User: What surface does this minibinder cover on its target, bacterial ferrous iron transport protein A?

Target: MENSTNSNTLPQQTLADLRPGQSGVVVALHSQGPERRRMMDLGMVPGTRITMEMNSPLGDPVAYRVRGALVALRQEQARLVWITDAPIEGEVQAP

Starting binder: PPESEEERIIRIIKEKVKKEAKGHKSPAGERKAIIEIILEVVDEHDSDEGAFTFVVRLEELLKLLQ

Computed backbone of the complex, before any changes:
């Protein structure tokens, strides 16, 4: 059942992969320096659900909702927030 | 102490919300306009020093329209 590992071939989603209305749960934060500290203070830590709200007409910056606050990120920043859309038991509300 | 970059950006956003979001006819339109203003101001004030992270509570901005 779990006899195979997929550690070297896992597809890795980031916040930059979300479309409006989609959510993901943070698995890792790879930002560095003062930005990392600020993002962690906002709750961008493993286990937190983040929702994509809206992008700019040109594609970034993008507005994300984190624990009731709006956070604007460039795509470079969003790529540093690794997420999963792991199944939530009983969940069928994908919209 | 001088106003921080974040405080200045927040002030600019609040001024724009008062002037530009006031004419919308619905709460949904006001919310969308506020988010659009936030994204516009953040884009205009992006710095060369790297990633720009900005935080604001939407409820606070919506109160400016009441």
């Amino acid at each position: 059942m779990e006899n195979s590992t997929n550690s070297n071939t896992l597809p890795q989603q980031t916040l930059a992969d979300l479309r409006p209305g989609q959510s993901g749960v943070v698995v890792a934060l790879h930002s560095q320096g003062p930005e990392r500290r600020r993002m962690m203070d906002l709750g961008m830590v493993p286990g937190t659900r983040i929702t994509m709200e809206m992008n700019s007409p040109l594609g970034d910056p993008v507005a994300y909702r984190v624990r009731g606050a709006l956070v604007a990120l460039r795509q470079e920043q969003a790529r540093l927030v690794w997420i999963t859309d792991a199944p939530i038991e009983g969940e069928v509300q994908a919209p | 102490p001088p106003e921080s970059e974040e405080e200045r950006i927040i002030r600019i956003i609040k001024e724009k919300v008062k002037k530009e979001a006031k004419g919308h006819k619905s709460p949904a339109g006001e919310r969308k306009a506020i988010i659009e203003i936030i994204l516009e101001v953040v884009d205009e004030h992006d710095s060369d020093e790297g990633a720009f992270t900005f935080v604001v509570r939407l409820e606070e901005l919506l109160k400016l329209l009441q």

Reply: It covers a largely hydrophobic patch. The binder's second helix lies across target Met54, Pro61, Ala63 and Leu70, and the following loop forms backbone hydrogen bonds with target Leu70 and Ala72. Target Arg38 and Arg74 supply salt bridges. All structures and binding effects here are computed estimates that experiments would have to confirm.

User: The first round is p.His24Glu, at a binder loop position with no stable target contact. How does it fare against the starting design?

Reply: About equally, by prediction. The glutamate makes no stable contact either, so the starting design remains the current lead.

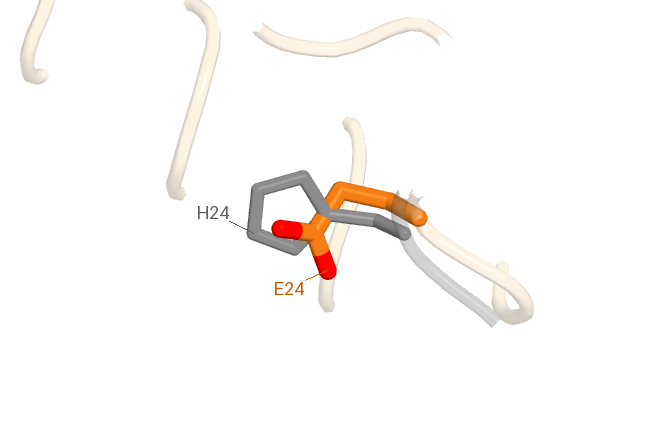
Close-up of p.His24Glu with the old binder overlaid on the new pose, old side chain gray and new orange; target residues, blue in these views, are too distant to appear. Each close-up shows one of several predicted models, with close polar atoms joined by dashes; the text follows the consensus of the predictions, so the two can differ.

User: In p.Ile38Met/p.Arg57Gly, the isoleucine grazes target Leu70, and the arginine grazes target Arg67 and Gly68. Is the pair harmful or helpful?

Reply: Roughly neutral in the model, so it is not kept. The methionine packs against target Ala63 and Leu70, while the glycine just brushes Gly68. The extra packing brings no net gain.

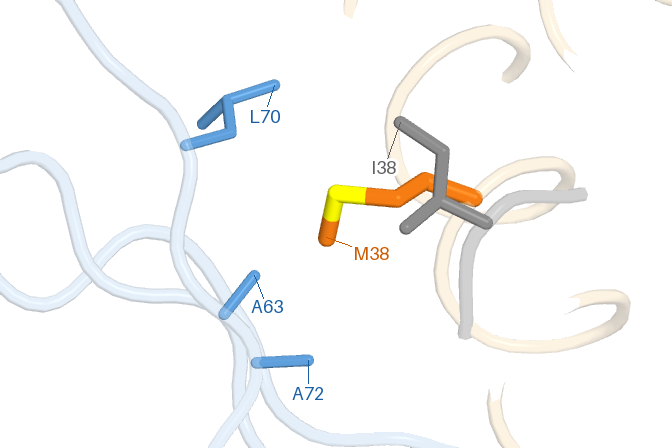
Mutation p.Ile38Met with target Ala63, Leu70 and Ala72.

User: Next is p.His45Glu/p.Ala51Gly/p.Val55Ala. Only the valine has a stable contact, with target Leu42. What is the effect on binding?

Reply: Strongly positive, as predicted, and this becomes the current lead. Binder Ala55 packs against both target Leu42 and Val71, Gly51 skims target Glu35 and Gln77, and Glu45 has no stable contact. Smaller side chains may let the loop settle closer, but no single mutation can be credited.

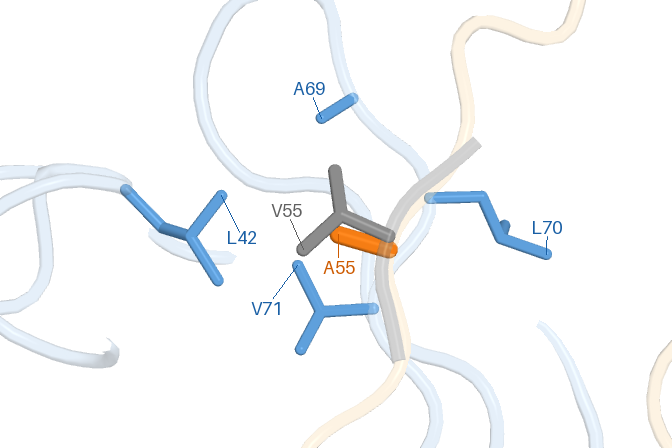
Mutation p.Val55Ala with target Leu42, Ala69, Leu70 and Val71.

User: With p.Lys16Arg/p.Arg57Asp, the lysine has no lasting contact and the arginine brushes target Gly68. How does affinity compare with the current lead?

Reply: It is predicted to fall short. Both positions keep much the same contacts, but binder Leu58 loses its packing on target Leu70, which may explain the decline.

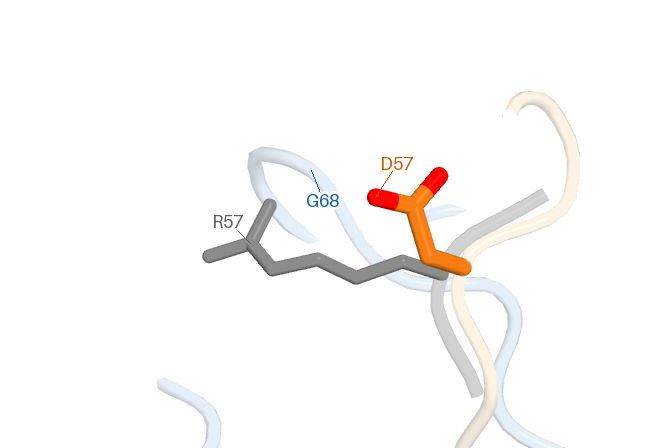
Mutation p.Arg57Asp with target Gly68.

User: Binder Ile35 rests on target Met54 and Leu70. Does p.Ile35Leu hurt or help?

Reply: It hurts predicted binding badly. Leucine touches the same two residues, so the contacts alone don't explain it. Isoleucine's branch near the backbone may fit this patch more snugly.

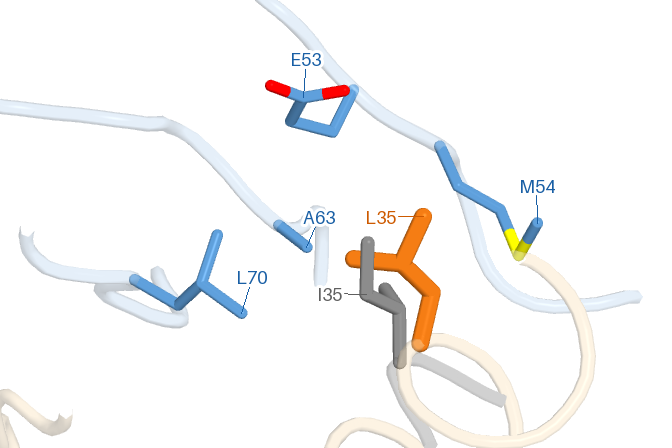
Mutation p.Ile35Leu with target Glu53, Met54, Ala63 and Leu70.

User: How does p.Lys32Gln/p.Asp43Glu/p.Phe54Tyr fare? The lysine lies on target Met54, the aspartate touches Pro61 and pairs with Arg74, and the phenylalanine's backbone bonds to Ala72.

Reply: Far worse in the prediction. The glutamine and tyrosine preserve those contacts, but binder Glu43 trades both of its predecessor's partners for target Leu58. Binder Thr53 also stops packing on target Arg38. The lost salt bridge is a plausible cause, though not an isolated one.

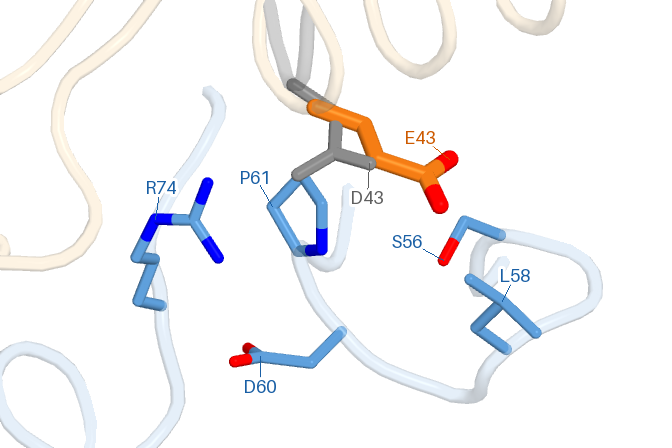
Mutation p.Asp43Glu with target Ser56, Leu58, Asp60, Pro61 and Arg74.

User: Is p.Glu36Arg/p.Arg57Asp harmful or helpful? The glutamate packs against target Met54, and the arginine skims Gly68.

Reply: Neither, as modelled, so the current lead stays. Binder Arg36 only grazes target Met54, and Asp57 still skims Gly68. The earlier loss with Asp57 may therefore owe something to p.Lys16Arg, unless Arg36 compensates here.

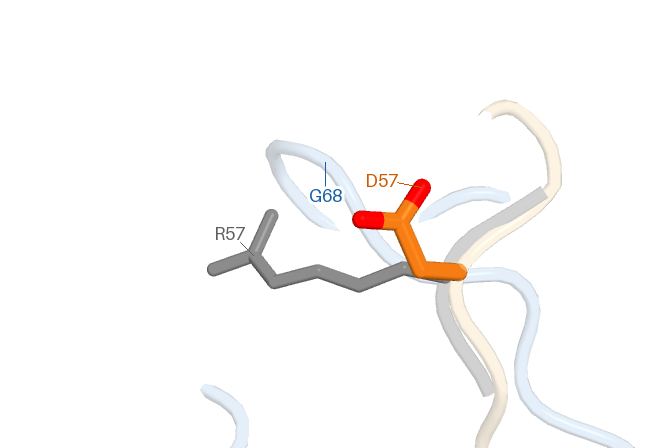
Mutation p.Arg57Asp with target Gly68.

User: Consider p.Val42His/p.Asp43Lys/p.Ala55Leu. The valine sits on target Ala72, the aspartate on Pro61 and Arg74, and the alanine on Leu42 and Val71. What is the effect?

Reply: The computed effect is strongly negative, and no reliable binding arrangement emerges. Lysine could repel target Arg74, and the other two could crowd their sites, but these are inferences from the current lead's structure.

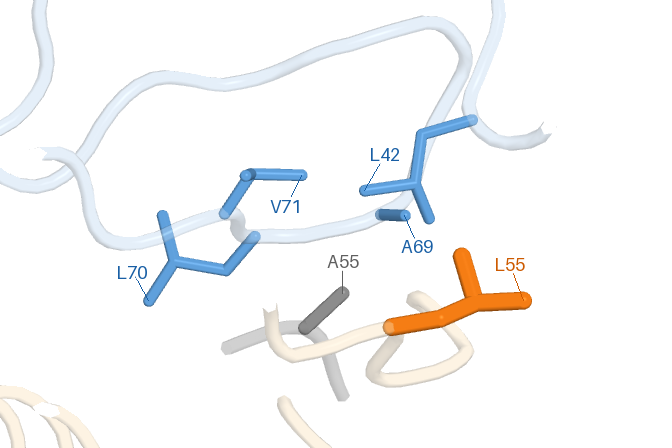
Mutation p.Ala55Leu with target Leu42, Ala69, Leu70 and Val71.

User: How does p.Thr53Asp/p.Phe54Val compare? The threonine packs on target Arg38 and hydrogen-bonds to Gln77, and the phenylalanine has its backbone bond to Ala72.

Reply: Its expected affinity falls far short. Binder Asp53 hardly reaches target Arg38 despite their opposite charges, and Val54 loses the backbone bond. Binder Arg31 and Ile38 also lose their holds on target Glu53 and Leu70, suggesting that disturbing this loop unsettles the wider interface.

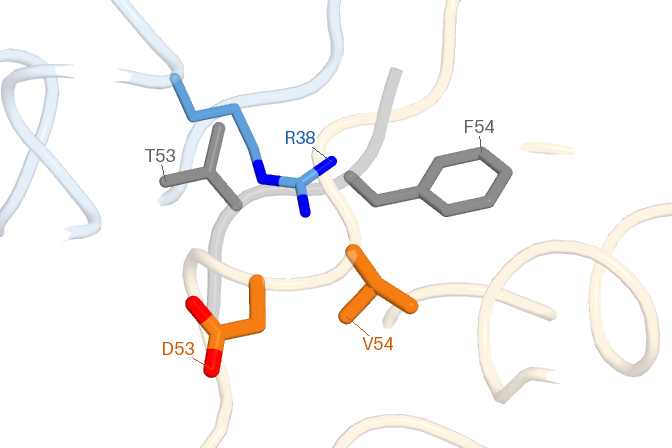
Mutations p.Thr53Asp/p.Phe54Val with target Arg38, the old binder overlaid on the new pose.

User: Does p.Arg31Asp/p.Lys32Arg/p.Ile35Ser hurt or help? The arginine pairs with target Glu53 near Arg65, the lysine lies on Met54, and the isoleucine on Met54 and Leu70.

Reply: It is predicted to hurt greatly, and the binder cannot be placed with confidence. Serine would give up hydrophobic packing, and aspartate would face the like-charged target Glu53. Either could contribute.

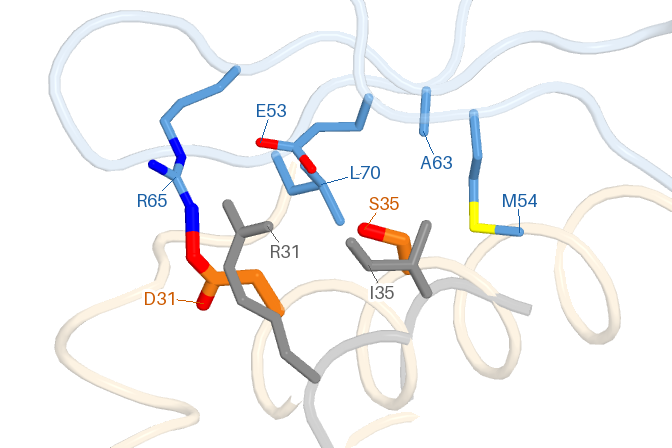
Mutations p.Ile35Ser/p.Arg31Asp with target Glu53, Met54, Ala63, Arg65 and Leu70.

User: In p.Ile35Asp/p.Phe52Asn/p.Leu58Met, the isoleucine covers target Met54 and Leu70, the phenylalanine's backbone bonds to Gln77, and the leucine touches Leu70. How does it fare?

Reply: Far worse by prediction, again without a trustworthy placement. Burying a charge on the hydrophobic patch is probably costly, although the other two mutations may share the blame.

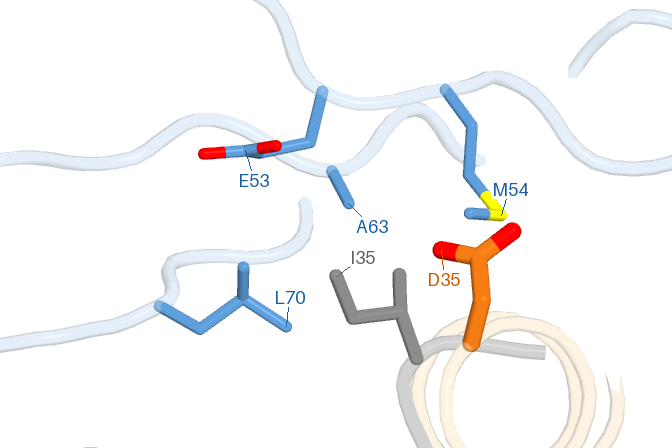
Mutation p.Ile35Asp, with the variant overlaid on the earlier design's pose, beside target Glu53, Met54, Ala63 and Leu70.

User: Is p.Glu6Asp/p.Leu39Met/p.Phe54Gln harmful or helpful? The glutamate brushes target Arg38, the leucine nestles among Met54, Asn55, Pro61, Val62 and Ala63, and the phenylalanine's backbone bonds to Ala72.

Reply: Very harmful in the model, which leaves the binder's position uncertain. Methionine may fit the leucine's pocket poorly, or the loop may need the phenylalanine to hold its shape.

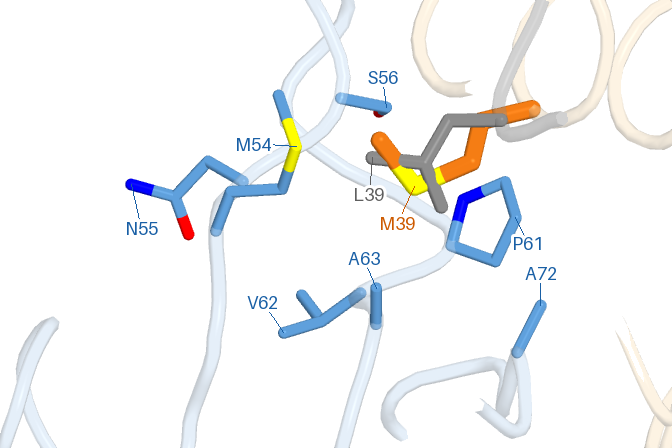
Mutation p.Leu39Met with target Met54, Asn55, Ser56, Pro61, Val62, Ala63 and Ala72.

User: What is the effect of p.Asp43Trp/p.Ala55Ile? The aspartate meets target Pro61 and Arg74, and the alanine meets Leu42 and Val71.

Reply: Strongly negative, as computed. The tryptophan packs on target Leu58, Asp60 and Pro61 but forfeits the salt bridge. The isoleucine adds contact with target Arg38, while binder Thr53 swaps Arg38 and Gln77 for Glu35. The added bulk may be displacing the loop.

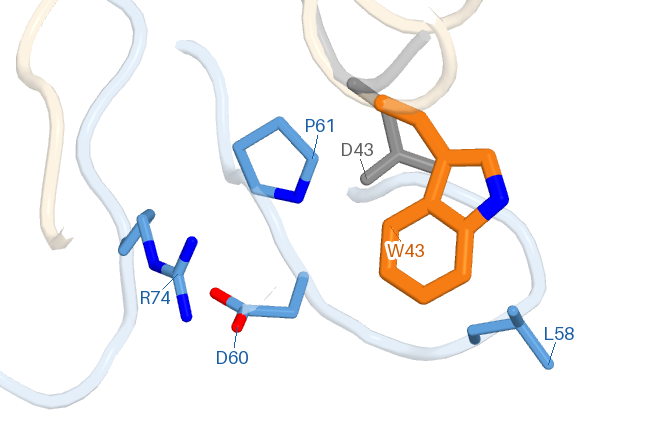
Mutation p.Asp43Trp with target Leu58, Asp60, Pro61 and Arg74.

User: With p.Lys32Arg/p.Gly50Pro, the lysine lies on target Met54 and the glycine has no stable contact. How does affinity compare?

Reply: It is predicted to outperform the current lead, and replaces it. The arginine still lies on target Met54 and the proline makes no stable contact, so contacts don't explain the gain. Proline may stiffen the loop.

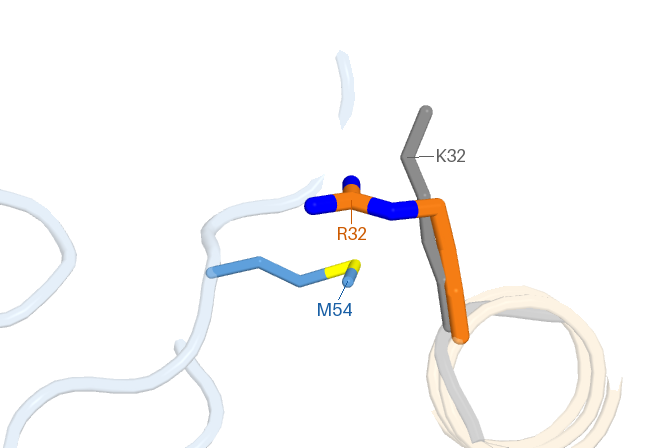
Mutation p.Lys32Arg with target Met54.

User: Does p.Gly51Lys/p.Thr53Ile hurt or help? The glycine skims target Pro34, Glu35 and Arg38. The threonine bonds to Arg38 through its backbone and also hydrogen-bonds to Gln77.

Reply: Neither, by prediction, so it is not kept. The isoleucine retains the backbone bond, loses the one to target Gln77, and packs on Arg38, Met39 and Leu73. The lysine sits near the like-charged target Arg74, so a gain and a penalty may cancel.

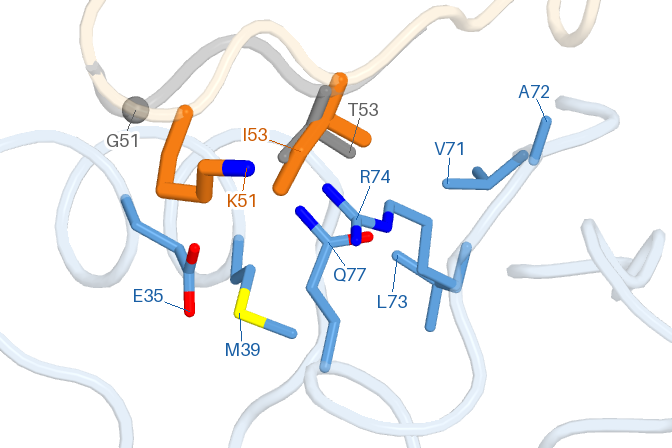
Mutations p.Thr53Ile/p.Gly51Lys with target Glu35, Met39, Val71, Ala72, Leu73, Arg74 and Gln77.

User: How does p.Thr53Ile fare alone, replacing that same threonine bonded to target Arg38 and Gln77?

Reply: Better in the prediction, and it becomes the current lead. The isoleucine keeps the backbone bond and packs against target Arg38, Met39, Leu42 and Leu73. Filling this hydrophobic pocket apparently outweighs the lost Gln77 bond, and Lys51 probably masked that benefit.

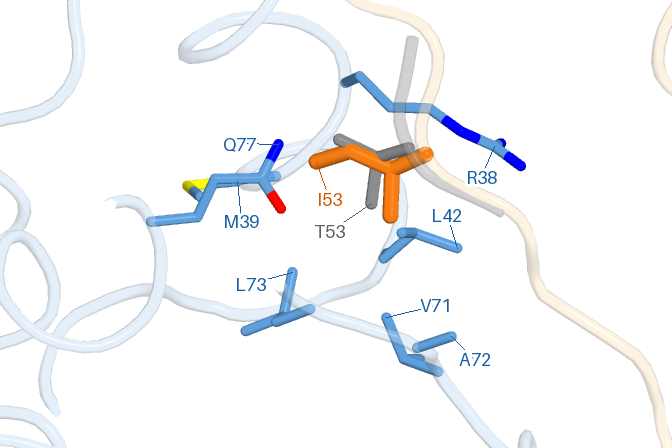
Mutation p.Thr53Ile with target Arg38, Met39, Leu42, Val71, Ala72, Leu73 and Gln77.

User: Which design is best overall?

Reply: The one carrying p.Lys32Arg/p.His45Glu/p.Gly50Pro/p.Ala51Gly/p.Thr53Ile/p.Val55Ala. It is predicted to bind far better than the starting design, with a confidently modelled interface.

Final binder: PPESEEERIIRIIKEKVKKEAKGHKSPAGERRAIIEIILEVVDEEDSDEPGFIFAVRLEELLKLLQ

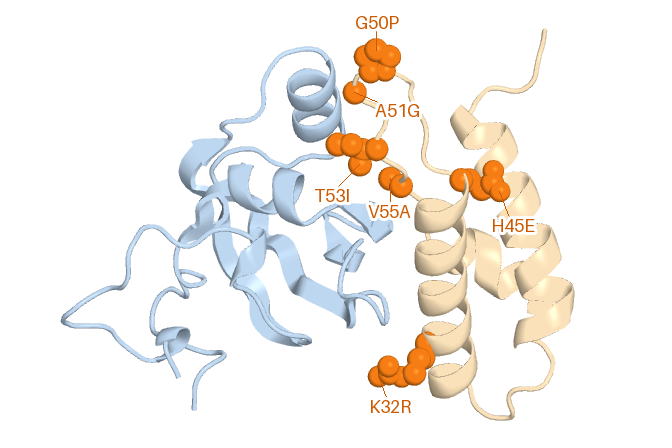
The final complex, with the target pale blue, the binder pale orange and side chains that differ from the start as orange spheres.

User: What does this target want from a binder?

Reply: The predictions favor closely fitted hydrophobic side chains on the binder's second helix: Ile35 on target Met54 and Leu70, Leu39 in the pocket by Pro61 and Ala63, and Val42 on Pro61 and Ala72. In the loop, they favor Ile53 against target Met39, Leu42 and Leu73, and a small Ala55 between Phe54 and Val56, whose backbones bond to target Ala72 and Leu70. Binder Asp43 and Asp46 suit the edge by target Arg74, and Glu6 pairs with target Arg38.

They disfavor even leucine at binder position 35, and probably positive charge near target Arg74. With less certainty, since these mutations come in groups, they also argue against polar residues at 35, bulk at 55, and replacing Asp43 or Phe54.